Client: A glutamate on one helix of my target, an ArsR family transcriptional regulator from Cupriavidus, sits where a nanobody's framework and CDR3 meet it.

The target: MADDDNQSDDSNRNEDADDDLDPVLGAILQTLWDHTRSVAAQPEAAAKDLSLARLSKRASVQMSVLRRMLTQLSEADLVVTAMEEDGRGTARLTEEGEALCGQLFGEGEEGQDNQTVH

The starting nanobody: QWQLVESGGGLVQAGGSLRLSCTASGFTIRNFFLGWYRQTAGNEREWVALINVDGDAKYADSVKGRFTISRDNAKNTVYLQMNSLKPEDTAVYYCTARSLTLRLGARKYWGQGTPVTVSS

Predicted complex (target, then binder):
Amino acid sequence: MADDDNQSDDSNRNEDADDDLDPVLGAILQTLWDHTRSVAAQPEAAAKDLSLARLSKRASVQMSVLRRMLTQLSEADLVVTAMEEDGRGTARLTEEGEALCGQLFGEGEEGQDNQTVH
Amino acid sequence: QWQLVESGGGLVQAGGSLRLSCTASGFTIRNFFLGWYRQTAGNEREWVALINVDGDAKYADSVKGRFTISRDNAKNTVYLQMNSLKPEDTAVYYCTARSLTLRLGARKYWGQGTPVTVSS
């Protein structure tokens, strides 16, 4: 039934539409989260900052889109970026960004799949 | 019109407890990550706690075991239960709400803050 009797005070406040994680933001955050966890496992081998070129490739996000999304994430205090004039740069998660990604993507998964001690 | 309003701050003796509340108006908190920050004079805001849409919480090391964040979606409210308070917990406490949805993007909303003073 195409029922227009819906009394939503704002038609844009449909709760089902509000549940959708932006897949581009999600891909960027997942990529940064994976990198952060890999650095935590081998801190001497890698820097916590991830190059934008690698981030773009791993997240499958065009560089222009990535830069716009990183600006959003930085303004939300989830990432720290360092951008150079030639377009190169790096990104990493903030402390709050790491906490949020742990909630989004699961902290225990990596540790649990290595749990042979039990 | 989107507002977060904190309450419950005040003066308390060390070792005491306070419960902060933060009520949203103009939006529903159900699909938001909620959190608390605090700020002392002359310092940057410090992240304190985060709670996801499913109710799972994360805390800064300085408050683990003493503070508990919770949410009540029906009341559109997030809480911070602060126990075993110390003078170094003295700060202005801000609640936050954060979205990562397609409709809203990566948005973060701030309350105006509620001061907490812990006396020795």

Consultant: That is target E96, numbering each chain sequentially rather than by an antibody scheme. Every structure and outcome here is a model's prediction, untested by experiment.

Client: Binder A106 in CDR3 touches target Q72 and hydrogen-bonds to it through the backbone. Is A106Y worth pursuing?

Consultant: Not for binding, which is predicted to be unchanged. The tyrosine reaches target L25, Q72 and L73, but CDR3 loses backbone hydrogen bonds to target D20 and D22, perhaps cancelling the gain.

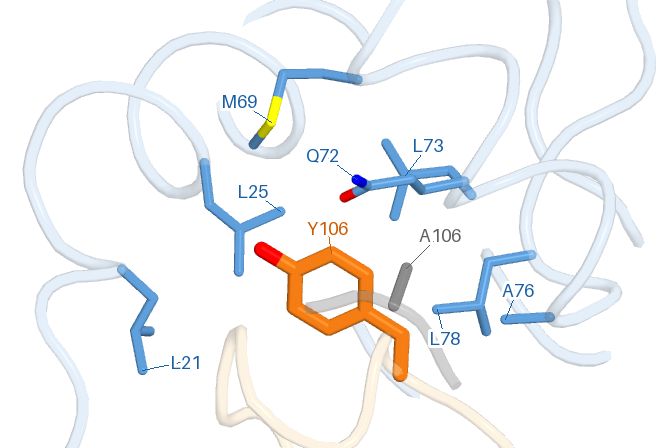
A106Y near target L25, Q72 and L73, with the old side chain gray, the new one orange and target residues blue. Throughout, dashed lines are the polar contacts of just the one model drawn; the text follows the consensus of the predictions, so the two can differ.

Client: Binder K108 touches target A76 and forms salt bridges with D77 and E96. Is the K108H mutant worse than the parent sequence?

Consultant: No, it is expected to bind about the same. Histidine rests against target D77 without either bridge, so those bridges seem dispensable.

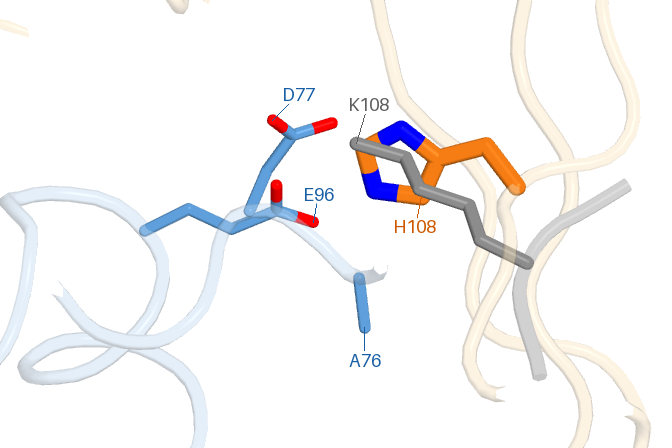
K108H beside target A76, D77 and E96.

Client: Binder N52 in CDR2 contacts target Q103, while G105 in CDR3 grazes target L25 and Q72. Does N52D+G105I do anything to binding?

Consultant: Not really, it is modelled as neutral. The aspartate still meets target Q103, and the isoleucine only brushes the nearby leucines. The pose shifts, losing hydrogen bonds to target D19 and D20.

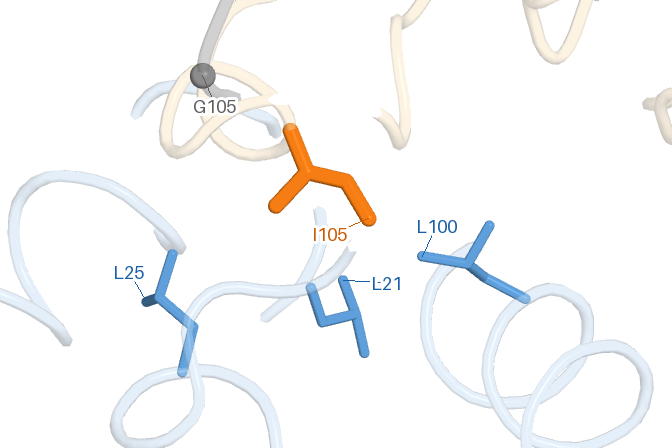
G105I near target L21, L25 and L100, with the old binder overlaid on the new pose.

Client: Binder N31 in CDR1 hydrogen-bonds to target D19. K58 in CDR2 lies against target A99 and Q103 and pairs with E107. Does N31M+K58L sacrifice binding strength?

Consultant: No, predicted strength is preserved. Methionine finds no lasting contact, while leucine still touches target A99 and Q103. Neither lost polar interaction appears essential.

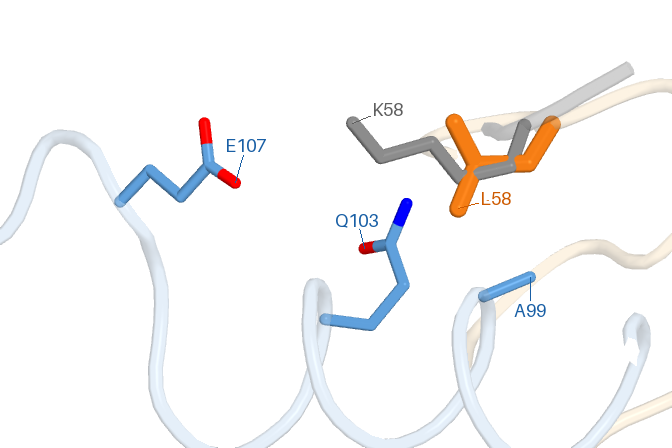
K58L beside target A99, Q103 and E107.

Client: Binder L50 in CDR2 nestles against target A99, L100 and Q103. What does L50V do to complex formation?

Consultant: It is predicted to leave it unaffected. The shorter valine gives up that packing, though its backbone hydrogen-bonds to target Q103, which may compensate.

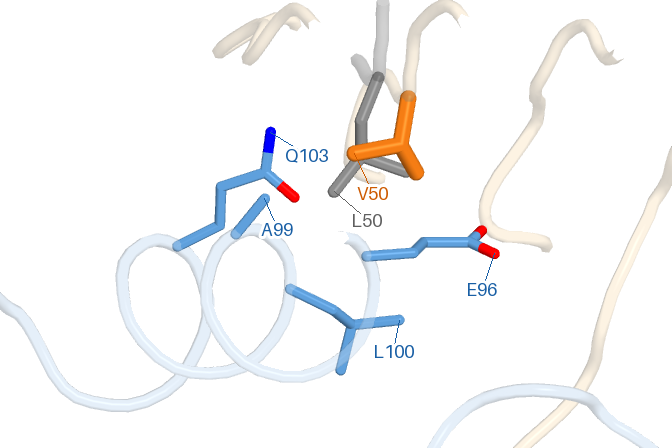
L50V facing target E96, A99, L100 and Q103.

Client: Binder D56 in CDR2 hardly reaches target Q103. Is D56T worth taking further?

Consultant: Not for binding; the prediction is unchanged. The threonine's backbone hydrogen-bonds to target Q103 while binder K58 loses its bridge to target E107, possibly an even trade. The parent sequence is still the starting one.

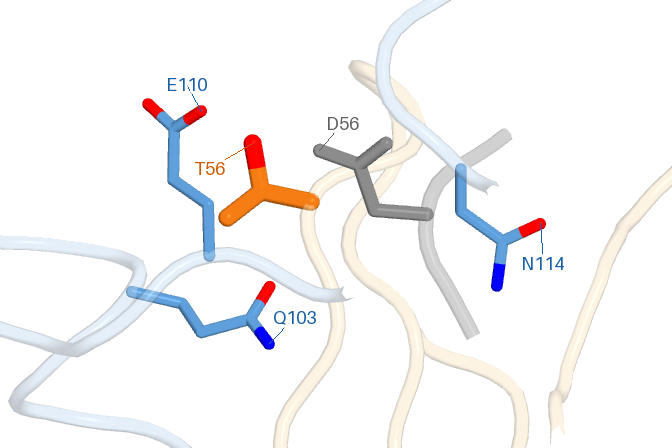
D56T with target Q103, E110 and N114.

Client: In CDR3, L102 touches target D22 and P23 and shares a backbone hydrogen bond with D20. Binder R103 forms a salt bridge with target D18. Does L102R+R103E make a worse binder?

Consultant: No, it is predicted to bind far better, and becomes the parent sequence. Binder R102 lies against target D22 and P23, while binder E103 has no stable partner. Binder K108 gains a hydrogen bond to the backbone of target A76, and binder N31 lets go of target D19. Arginine may suit this acidic stretch better than leucine, but the contacts don't explain so large a gain, and neither mutation can take the credit alone.

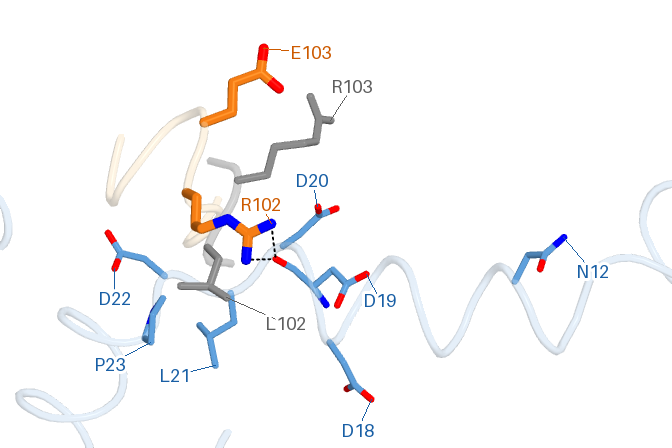
L102R+R103E along target D18 to P23.

Client: Binder K58 still touches target A99 and Q103 and pairs with E107. Does K58S affect binding at all?

Consultant: Yes, it strengthens predicted binding and joins the parent sequence. Serine trades those contacts for a hydrogen bond to target Q103. A small polar group probably fits beside that helix more easily than a long chain.

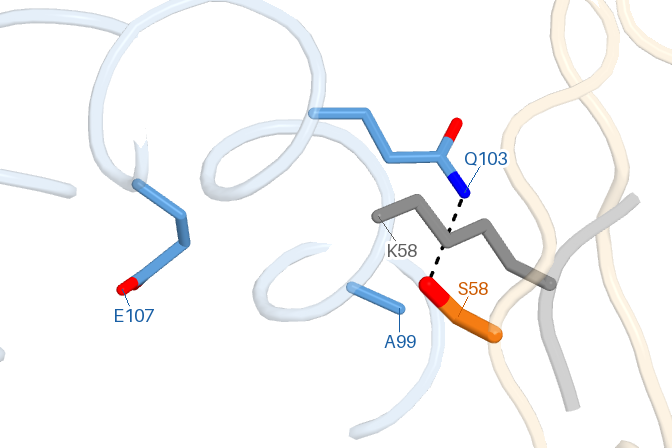
K58S beside target A99, Q103 and E107.

Client: R98 in CDR3 touches target L78, bridges to E96 and hydrogen-bonds to the A76 backbone. Binder A106 meets target Q72 and L73. Does R98Y+A106Y cost any strength?

Consultant: No, computed strength holds. Binder Y98 touches target L78 and hydrogen-bonds to E96. Binder Y106 hydrogen-bonds to target D22 and meets L25, M69 and Q72. The pose shifts and binder F33 loses target L104, which may offset the new contacts. Neither mutation is kept.

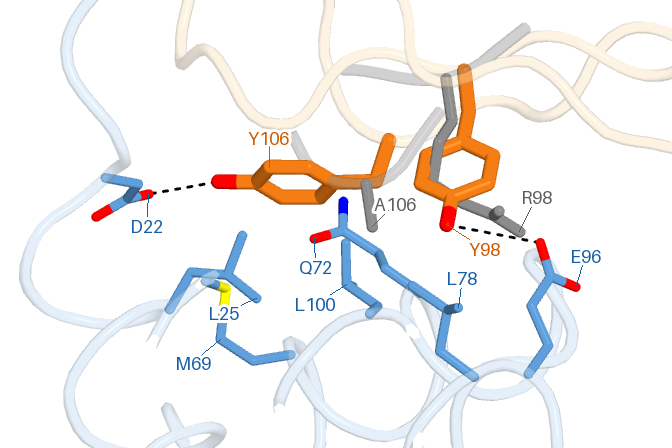
R98Y+A106Y among target D22, L25, M69, Q72, L78 and E96.

Client: Binder S58 hydrogen-bonds to target Q103. What is your prediction for S58F?

Consultant: Complex formation is predicted to be strongly disfavoured, so serine stays. The ring presses against target A99 and Q103 without the hydrogen bond. Lysine and leucine touch the same residues, so the rigid bulk of the ring may add to the penalty.

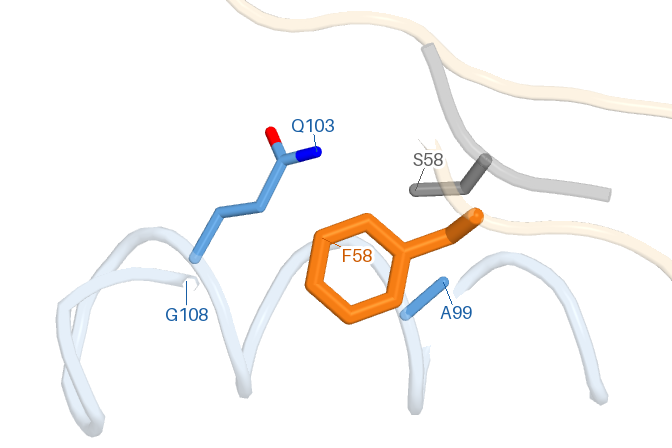
S58F with target A99, Q103 and G108.

Client: Binder R98 retains its contacts with target A76, L78 and E96. Is R98L worth pursuing?

Consultant: Yes, it is expected to bind better, and enters the parent sequence. Leucine gives up the polar bonds and settles against target L78 and L100, while binder L100 and A106 both gain contact with target L25. A compact hydrophobic side chain seems to suit this leucine patch better than a large one with a polar tip.

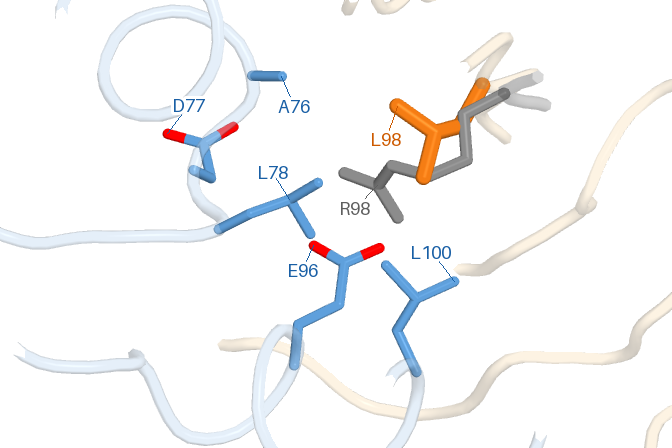
R98L among target A76, L78, E96 and L100.

Client: Binder V53 in CDR2 has no consistent target contact. Is V53N worse than the parent sequence?

Consultant: No, modelled binding is about the same. Asparagine finds no partner either, which probably explains it, although binder D56 now touches target Q103.

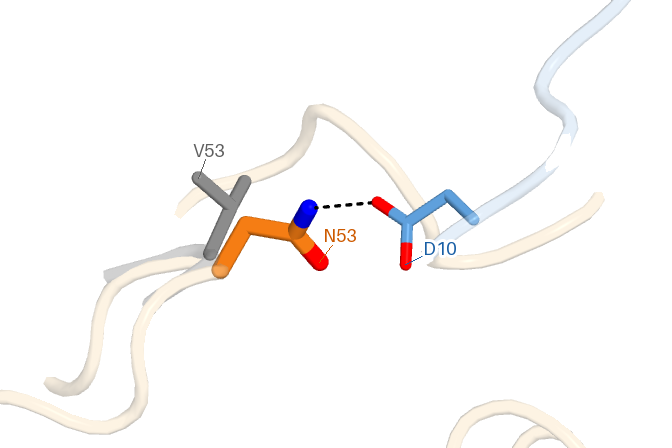
V53N with target D10, the old binder overlaid on the new pose.

Client: Neither V53 nor E103 of the binder holds on to the target. Does V53P+E103R change binding?

Consultant: Not really, it is predicted to be neutral. Proline stays unengaged, while arginine touches target D18 and bridges to D19. This hints that the earlier paired gain owes more to L102R, though the accompanying proline leaves some doubt.

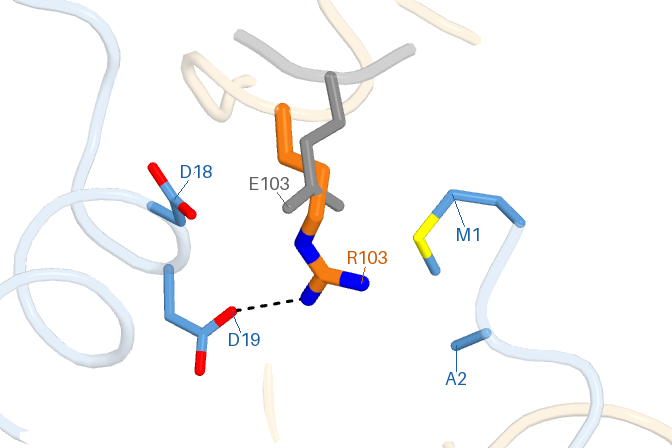
E103R near target D18 and D19.

Client: Does V53L, replacing that same unengaged valine, sacrifice strength?

Consultant: No, expected strength is preserved. Leucine reaches target A17, apparently too peripheral a contact to matter.

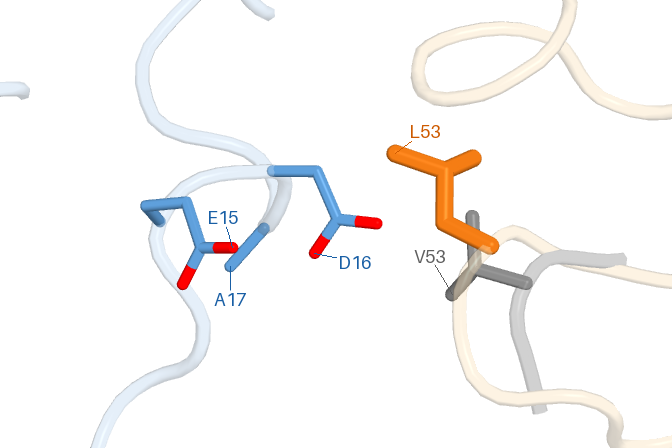
V53L near target E15, D16 and A17.

Client: Binder N52 leans on target Q103. How should N52S affect complex formation?

Consultant: The prediction leaves it unaffected. Serine keeps that contact, and binder L50 and D56 also meet target Q103. Small polar residues seem interchangeable here.

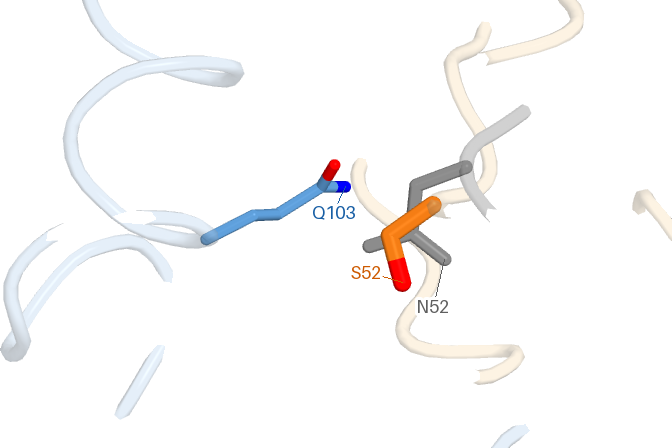
N52S beside target Q103.

Client: Binder N31 now just skims target A17, and binder V53 remains free. Is N31Y+V53R worth adopting?

Consultant: Not for binding, which is computed to be unchanged. Tyrosine grazes target D20, and arginine forms salt bridges with target D18 and D20. Such bridges may gain little over contact with water.

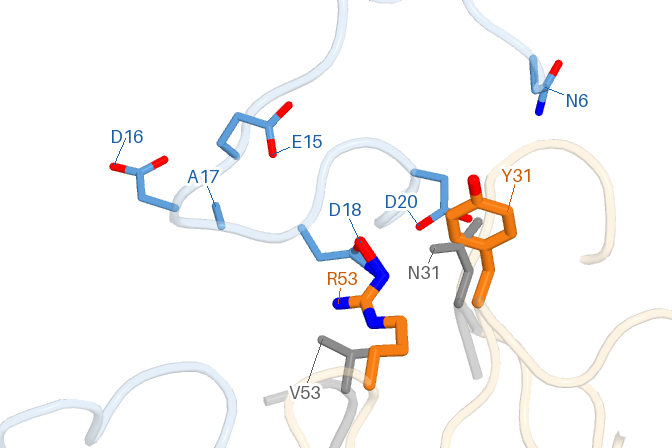
N31Y+V53R near target A17, D18 and D20.

Client: Which mutant ranks highest overall?

Consultant: K58S+R98L+L102R+R103E, which is predicted to bind far better than the start, with a confidently modelled interface.

Its sequence: QWQLVESGGGLVQAGGSLRLSCTASGFTIRNFFLGWYRQTAGNEREWVALINVDGDASYADSVKGRFTISRDNAKNTVYLQMNSLKPEDTAVYYCTALSLTRELGARKYWGQGTPVTVSS

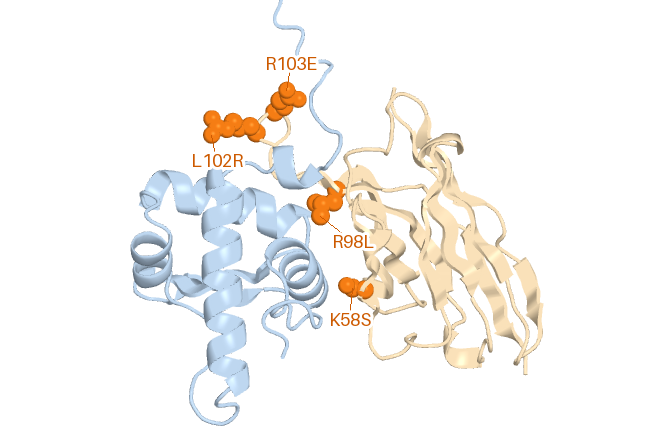
The whole final complex, with the target pale blue, the binder pale orange and side chains that differ from the start as orange spheres.

Client: So what does this target want from a binder?

Consultant: The predictions favor hydrophobic cover for its leucines: binder L98 on target L78 and L100, binder L100 on target L21 and L25, and binder F33 on target L100 and L104. Binder Y37, W47 and K108 surround target E96. Binder F33, Y37, W47 and L100 are never varied, so their importance is inferred from contacts alone.

They also favor a small hydrogen-bonding serine at binder position 58, facing target Q103, and the binder's R102 and E103 pair by the acidic loop, with arginine the likelier contributor. Avoid phenylalanine at 58, and expect little from added bulk at binder positions 105 and 106 or extra salt bridges at the rim.